# A nanobody against a bacterial plasmid stabilisation system protein

The target, a plasmid stabilisation system protein: MTLPQLEHPEAVAEFDAAVHWYEEQEPGVGLALIDRAQRARHDIADWPSAAPPFTTAGDGTVIRSRAVHGYPYRIVYAVEREAILILAYAHDRREPGYWLHRLND

The starting binder, a nanobody: QVQLQESGGGLVQPGGSLRLSCAASGFTVSEYYMYWVRQAPEKGLEWVSTISNNEDKKWYKDSVKGRFTVSRDNAKNTLYLQMNSLKPEDAAQYYCATYDSSNHFTLYRGQGTQVTVSS

The predicted pose of the binder on its target:
Amino acid sequence: MTLPQLEHPEAVAEFDAAVHWYEEQEPGVGLALIDRAQRARHDIADWPSAAPPFTTAGDGTVIRSRAVHGYPYRIVYAVEREAILILAYAHDRREPGYWLHRLND
Amino acid sequence: QVQLQESGGGLVQPGGSLRLSCAASGFTVSEYYMYWVRQAPEKGLEWVSTISNNEDKKWYKDSVKGRFTVSRDNAKNTLYLQMNSLKPEDAAQYYCATYDSSNHFTLYRGQGTQVTVSS
Repeated sequence: MTLPQLEHPEAVAEFDAAVHWYEEQEPGVGLALIDRAQRARHDIADWPSAAPPFTTAGDGTVIRSRAVHGYPYRIVYAVEREAILILAYAHDRREPGYWLHRLND
Repeated sequence: QVQLQESGGGLVQPGGSLRLSCAASGFTVSEYYMYWVRQAPEKGLEWVSTISNNEDKKWYKDSVKGRFTVSRDNAKNTLYLQMNSLKPEDAAQYYCATYDSSNHFTLYRGQGTQVTVSS
């Protein structure tokens, strides 16, 4: 019923590192961050096109995002015919568009 | 296929001790951050302790620090929580938990084991 979500390996690695960093700074917060991200992914699965376009890539691909409520992160994604591509768990202070190359990987 | 099974709960008097176990299958506990959380009736889930994967770092909620010790036995693929000097406020259903980054950061927990502290 819902499209499968395919996560770019770099997105997985960066978010896993973020969770570990939060656990070292404030134990228990990394687990909470995971829970909030899961809620955002659930919203993406249920309503993949409900969020307005976040930006458009050079090849015309529409990029959307969902905030991870309570944390300075957004899940950056694109909706394809057969899947939702998770491009980044982007921290609000990261350089905009740093994940663009992941569209072609 | 990931399964977590907690055991070792029971009834103890204040000041008593219990050792909780969390037997894991479908993954290797030493490769993941592992968590102990607890829930008292009509309350939300409360974080208790974390043990890291590669450096074996351990963290505790302030109210249990010095009384609880988290550990693991890699040969048995089992996580433990040694609880000493138990207080009535420690009474809860205790769960072990982990997340799987390779499967959308899915959180897994067992069915829990009950700890009751009363005189």

The site is largely helical. Target residues V12, F15, V19, L31 and I34 offer nonpolar surface, alongside the polar side chains of E7, D16, H20, E23, E24 and R41. The binder's CDR3 loop covers much of this area with Y99, S101, H104, F105 and L107. From CDR1, Y33 and Y35 meet target E23, while framework W47 and CDR2 residues K57 and W59 engage the stretch from target E24 to G28.

Residues are numbered sequentially along each chain, without an antibody numbering scheme. All structures and binding outcomes here are computed predictions, not measurements.

## The CDR2 region

Consider first the binder edit E55S. It is predicted to hurt binding relative to the starting design. E55 has no persistent contact with the target, yet the serine candidate cannot be placed reliably in the complex. The edit removes a negative charge, but the contacts do not explain the loss.

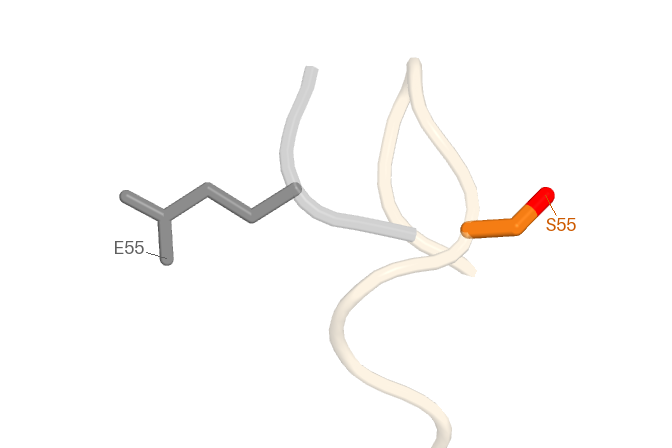
E55S overlaid on the earlier pose, with the old side chain gray and the new one orange; target residues, otherwise blue, are too distant to be drawn. Here and below, any dashes link polar atoms that lie close in one sampled model; the discussion ignores those that don't recur across predictions.

The K58V change greatly helps predicted binding. Neither lysine nor valine makes steady contact with the target, so the effect appears indirect. Position 58 lies between binder K57, which forms a salt bridge with target E24, and W59, which rests against target E24 and P27. Valine favors extended backbone conformations and may steady these neighbors. This candidate becomes the running best, and K58V is carried forward.

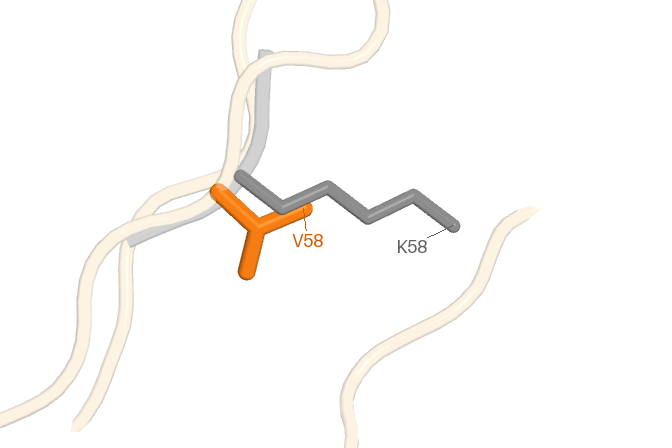
K58V, with no target residue near enough to be drawn.

## Polar contacts of CDR3

With H104D, the complex is predicted to form far less readily than with the running best. The binder's histidine lies against target Q5 and E7, hydrogen bonds to E7 and has a backbone hydrogen bond with target R41. Aspartate yields no dependable binding geometry. It plausibly replaces a partner for E7 with a charge that repels it.

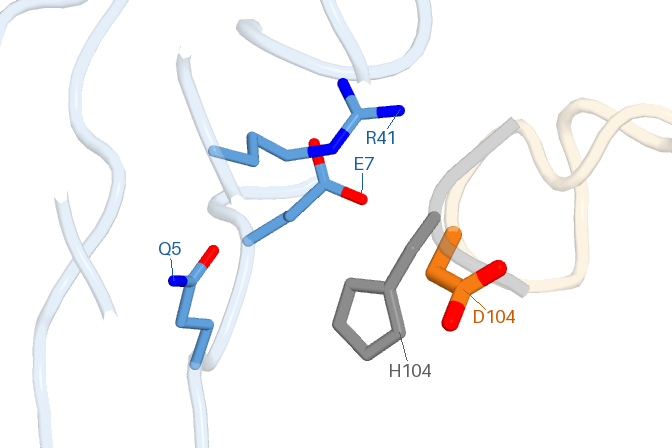
H104D beside target Q5, E7 and R41.

Take S101E, in the same loop. It severely hurts modelled binding. The small serine fits against target D16, whereas the glutamate candidate has no well-defined position on the target. A longer, acidic side chain beside an aspartate could suffer both crowding and repulsion, and this edit cannot separate the two.

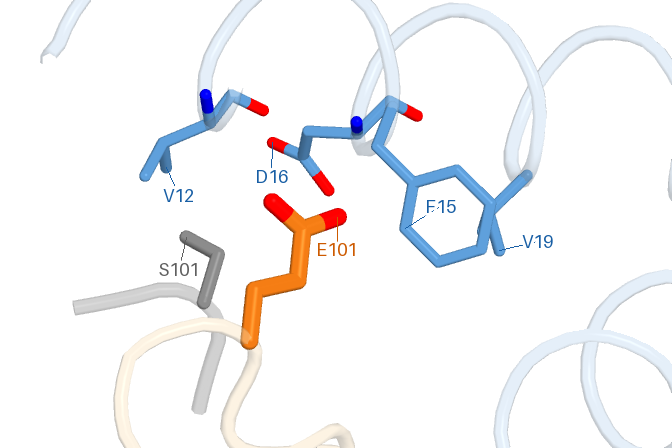
S101E overlaid on the earlier pose, with target V12, F15, D16 and V19.

The Y99M change sharply weakens predicted binding. Binder Y99 hydrogen bonds to target D16 and H20 while lying against V19 and I34, so it suits a spot where polar and nonpolar surfaces meet. With methionine, the binder's placement is uncertain. Methionine remains hydrophobic, but it lacks the rigid ring and hydroxyl that probably let tyrosine serve both surfaces.

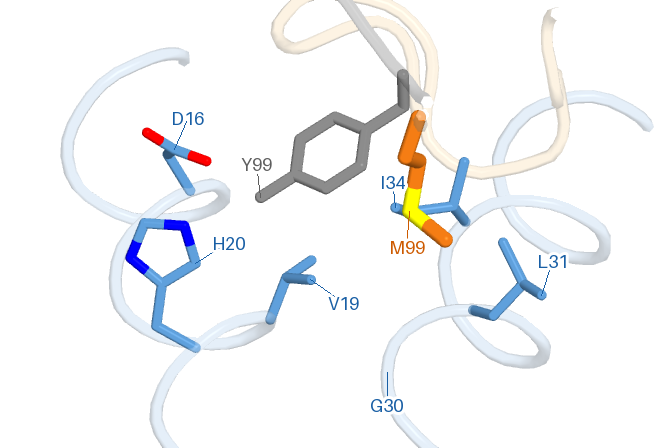
Y99M overlaid on the earlier pose, near target D16, V19, H20 and I34.

## CDR1 and the surface around target L31

Upon Y33A, the modelled complex forms much less readily. The CDR1 tyrosine rests on target H20 and E23, and no convincing arrangement emerges once it is cut back to alanine. A methyl group presumably cannot span the distance to that helix.

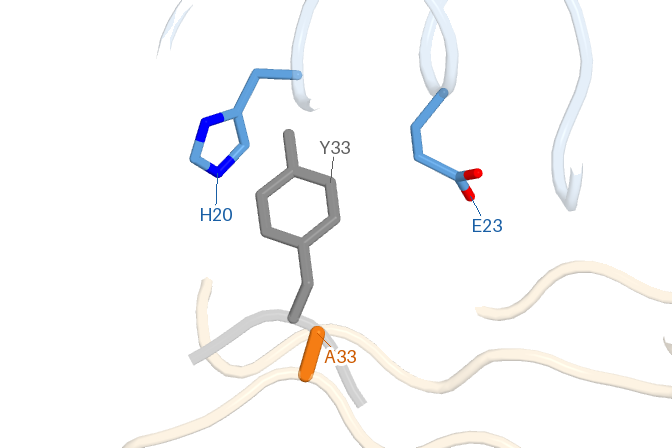
Y33A opposite target H20 and E23.

Consider L107F in CDR3. It is expected to hurt binding greatly. Leucine sits against target L31, I34 and D35, but phenylalanine only grazes L31. Elsewhere, binder Y33 and Y35 gain hydrogen bonds to target E24 and E23, respectively, and binder F105 gains contact with target I34. Meanwhile, binder W47 loses target G28, and F105 loses target Y89. The bulkier ring seems to shift the interface at a cost that the new bonds do not repay.

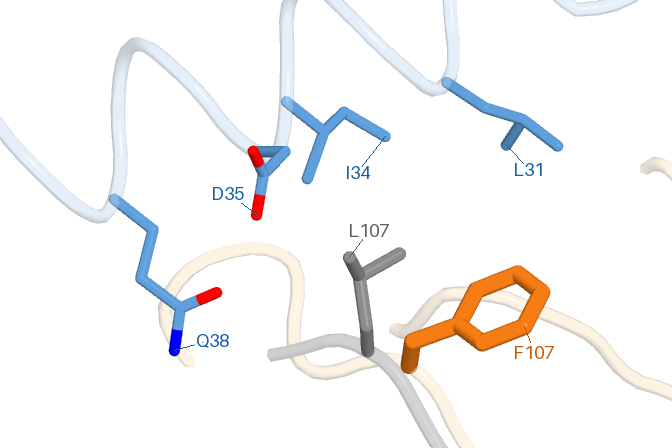
L107F near target L31, I34, D35 and Q38.

The Y35I change is a large setback for predicted binding. This CDR1 tyrosine touches both target E23 and L31, and the isoleucine candidate has no reliable bound structure. Isoleucine is chemically a reasonable neighbor for a leucine, but it is probably too short here and offers the glutamate no polar group.

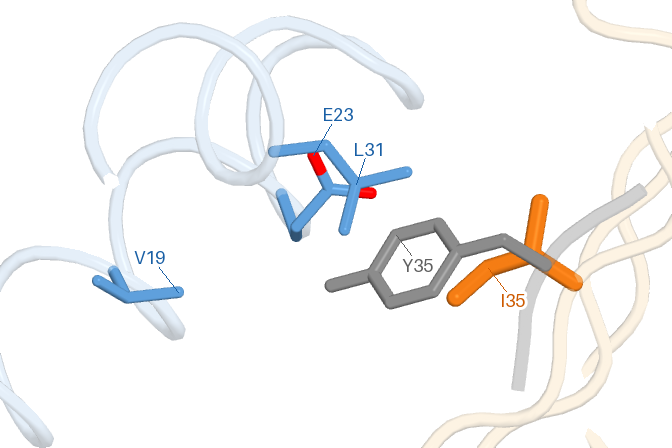
Y35I with target V19, E23 and L31.

With Y33V, the complex is computed to form far less readily. Tyrosine's contacts with target H20 and E23 give way to an uncertain placement, as they do with alanine. Valine's extra carbons are apparently no substitute for the reach and flat face of a ring.

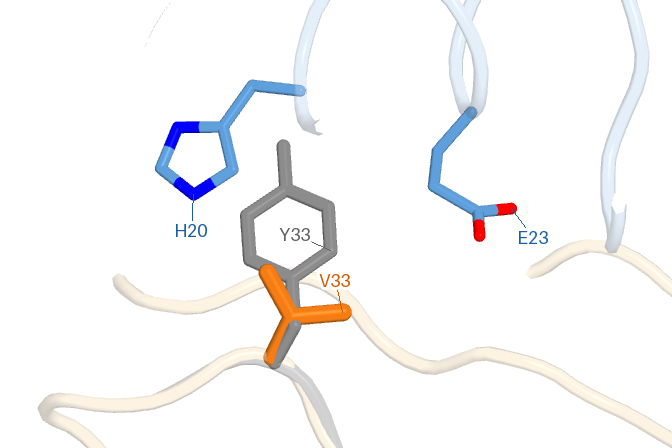
Y33V overlaid on the earlier pose, beside target H20 and E23.

## Aromatic contacts along the helix from target V12 to E23

Turn to F105G in CDR3. It strongly impairs predicted binding. The binder's phenylalanine nestles among target V12, F15, D16 and Y89, a mostly hydrophobic setting. Glycine leaves the complex poorly defined. It removes the whole side chain and allows the backbone more freedom, and either effect could contribute.

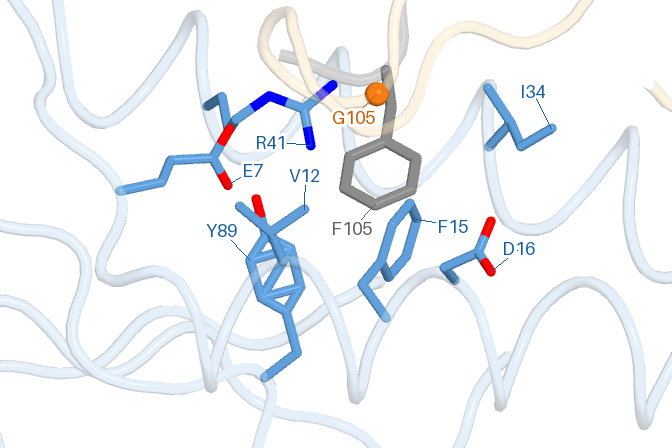
F105G among target residues including V12, F15, D16 and Y89.

The Y33W change is roughly neutral for predicted binding. Tryptophan preserves the packing against target H20 and E23 and adds a hydrogen bond to H20, while binder T50 gains one to target E23. Set beside alanine and valine, this suggests that position 33 mainly needs a large aromatic surface. The extra hydrogen bonds bring no clear advantage, and the running best keeps tyrosine.

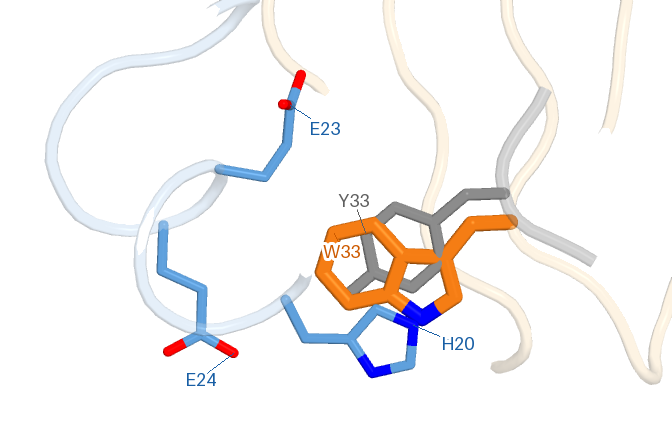
Y33W beside target H20, E23 and E24.

Upon F105P, the predicted complex forms much less readily. No trustworthy geometry replaces the fit of phenylalanine against target V12, F15, D16 and Y89. Proline is nonpolar, but its ring closes onto its own backbone, so it probably falls short of these residues and may also distort the loop.

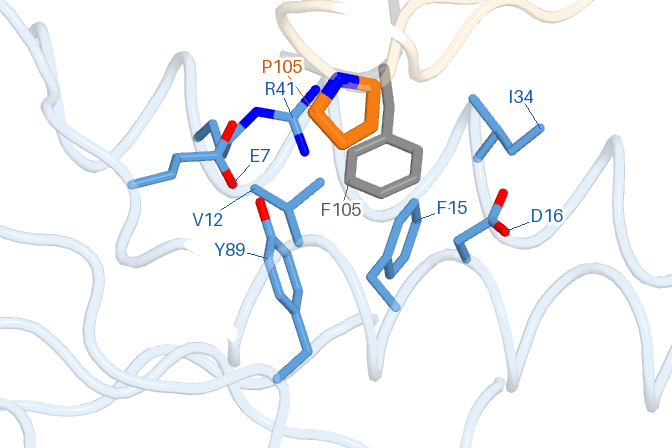
P105 and the phenylalanine it replaces in F105P, near target V12, F15, D16 and Y89.

Consider a charged replacement, F105D. It badly hurts modelled binding, and the binder's position becomes too uncertain to assign contacts. In phenylalanine's place, a carboxylate would have to shed water beside target V12 and F15 while approaching the like charge of D16. Both are likely to be costly.

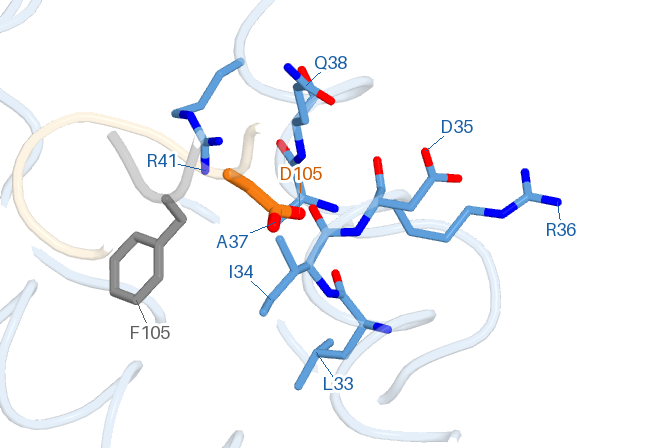
F105D overlaid on the earlier pose, with target residues including I34, D35, Q38 and R41.

The F105I change greatly reduces predicted binding. Isoleucine retains substantial hydrophobic bulk, yet it too gives no secure placement. Hydrophobicity alone therefore seems insufficient, and the fit against target F15 and Y89 may depend on the length and flatness of the aromatic side chain.

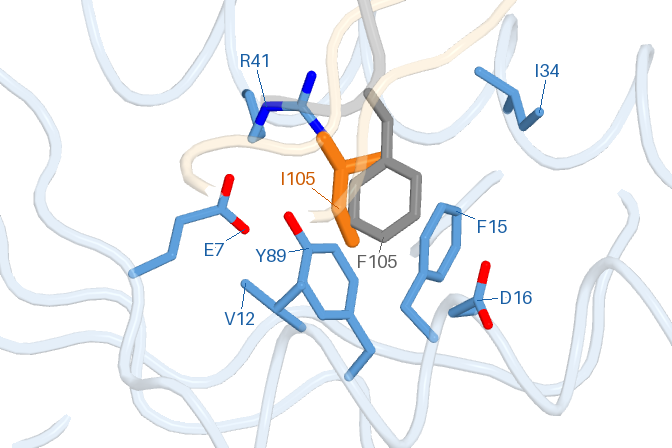
F105I near target V12, F15, I34 and Y89.

With F105Q, the complex is expected to form far less readily. Glutamine has more reach than isoleucine, but it is flexible and polar, and its contacts cannot be established. The feature missing from all these replacements is the aromatic ring, the likeliest reason that phenylalanine suits the surface around target V12 and F15.

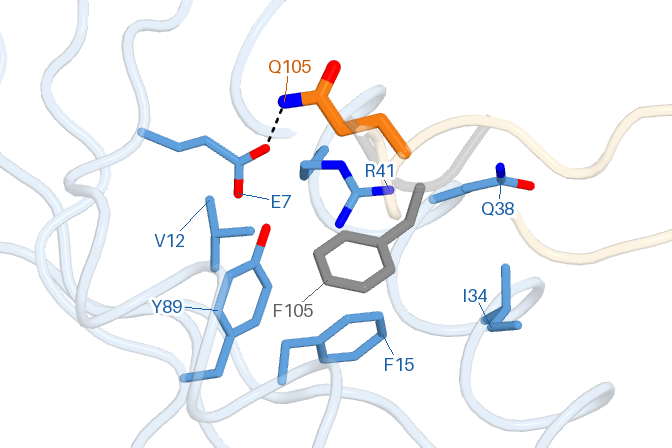
F105Q with target V12, F15, Q38 and Y89 among the residues shown.

## Around target V19, L31 and I34

Take Y99R in CDR3. It is predicted to hurt binding severely. Arginine could in principle pair with target D16, to which tyrosine hydrogen bonds, but no reliable complex supports that idea. Its charged end may be poorly accommodated beside target V19 and I34. As with methionine, supplying only part of tyrosine's chemistry appears inadequate.

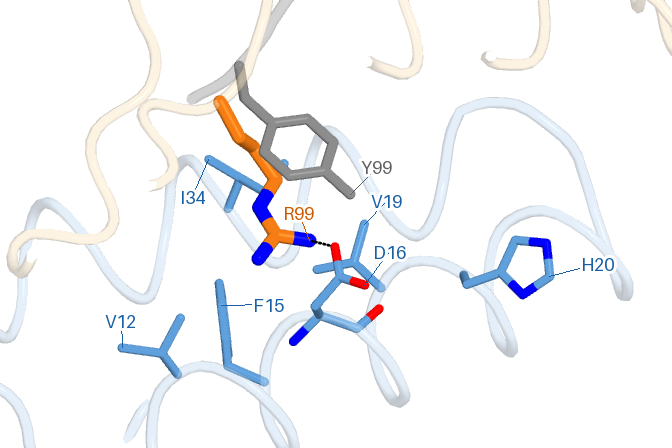
Y99R near target D16, V19, H20 and I34.

The L107V change helps predicted binding. Where leucine presses against target L31, I34 and D35, valine only brushes L31, I34 and Q38, and binder F105 gains a backbone hydrogen bond with target Q38. The smaller side chain may let CDR3 settle more favorably against the helix, a reading consistent with the loss seen for the larger phenylalanine. L107V joins K58V in the running best.

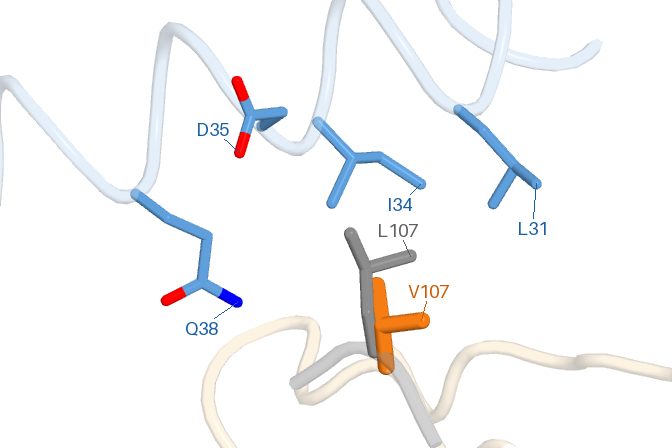
L107V beside target L31, I34, D35 and Q38.

Upon Y35L, the modelled complex forms much less readily. In the running best, binder Y35 hydrogen bonds to target E23 and leans on L31. The leucine candidate cannot be positioned with confidence. Leucine and isoleucine branch differently but fare alike, which points to the missing ring, the missing hydroxyl or both.

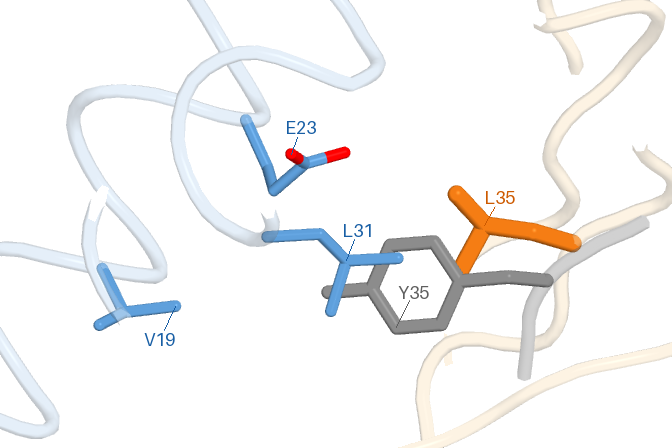
Y35L with target V19, E23 and L31.

## The whole interface

The best design overall is K58V/L107V. It is predicted to bind far better than the starting nanobody, and its interface is modelled with confidence.

Its sequence is: QVQLQESGGGLVQPGGSLRLSCAASGFTVSEYYMYWVRQAPEKGLEWVSTISNNEDKVWYKDSVKGRFTVSRDNAKNTLYLQMNSLKPEDAAQYYCATYDSSNHFTVYRGQGTQVTVSS

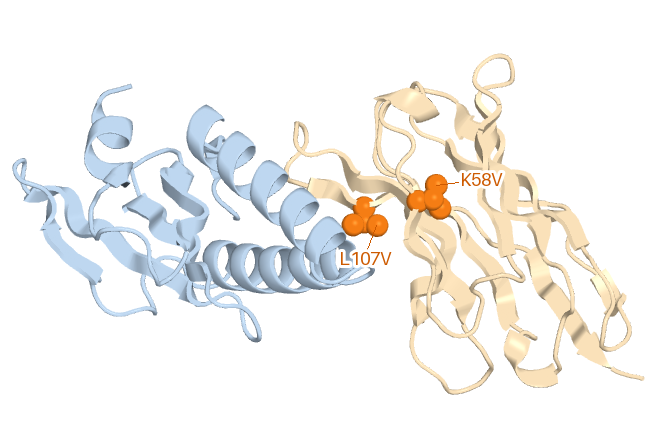
The complete K58V/L107V complex, with the target pale blue, the binder pale orange and the edited side chains as orange spheres.

The predictions favor a binder whose interface is carried by aromatic side chains. Position 105 calls for phenylalanine against target V12, F15 and D16. Tyrosines at 99 and 35 combine nonpolar packing with hydrogen bonds, the former to target D16 and H20 and the latter to target E23. Position 33 accepts tyrosine or tryptophan over target H20 and E23.

Around these rings, the predictions favor histidine at binder position 104, near target E7 and R41, and compact side chains at 101 and 107, namely serine and valine. Away from direct contact, they prefer valine to lysine at 58 and glutamate to serine at 55. Binder W47, K57 and W59 maintain contacts around target E24 to G28, although no candidate tests them. The edits to avoid are those that exchange these aromatic residues for nonaromatic ones, put acidic groups beside target E7 or D16, or add bulk at position 107.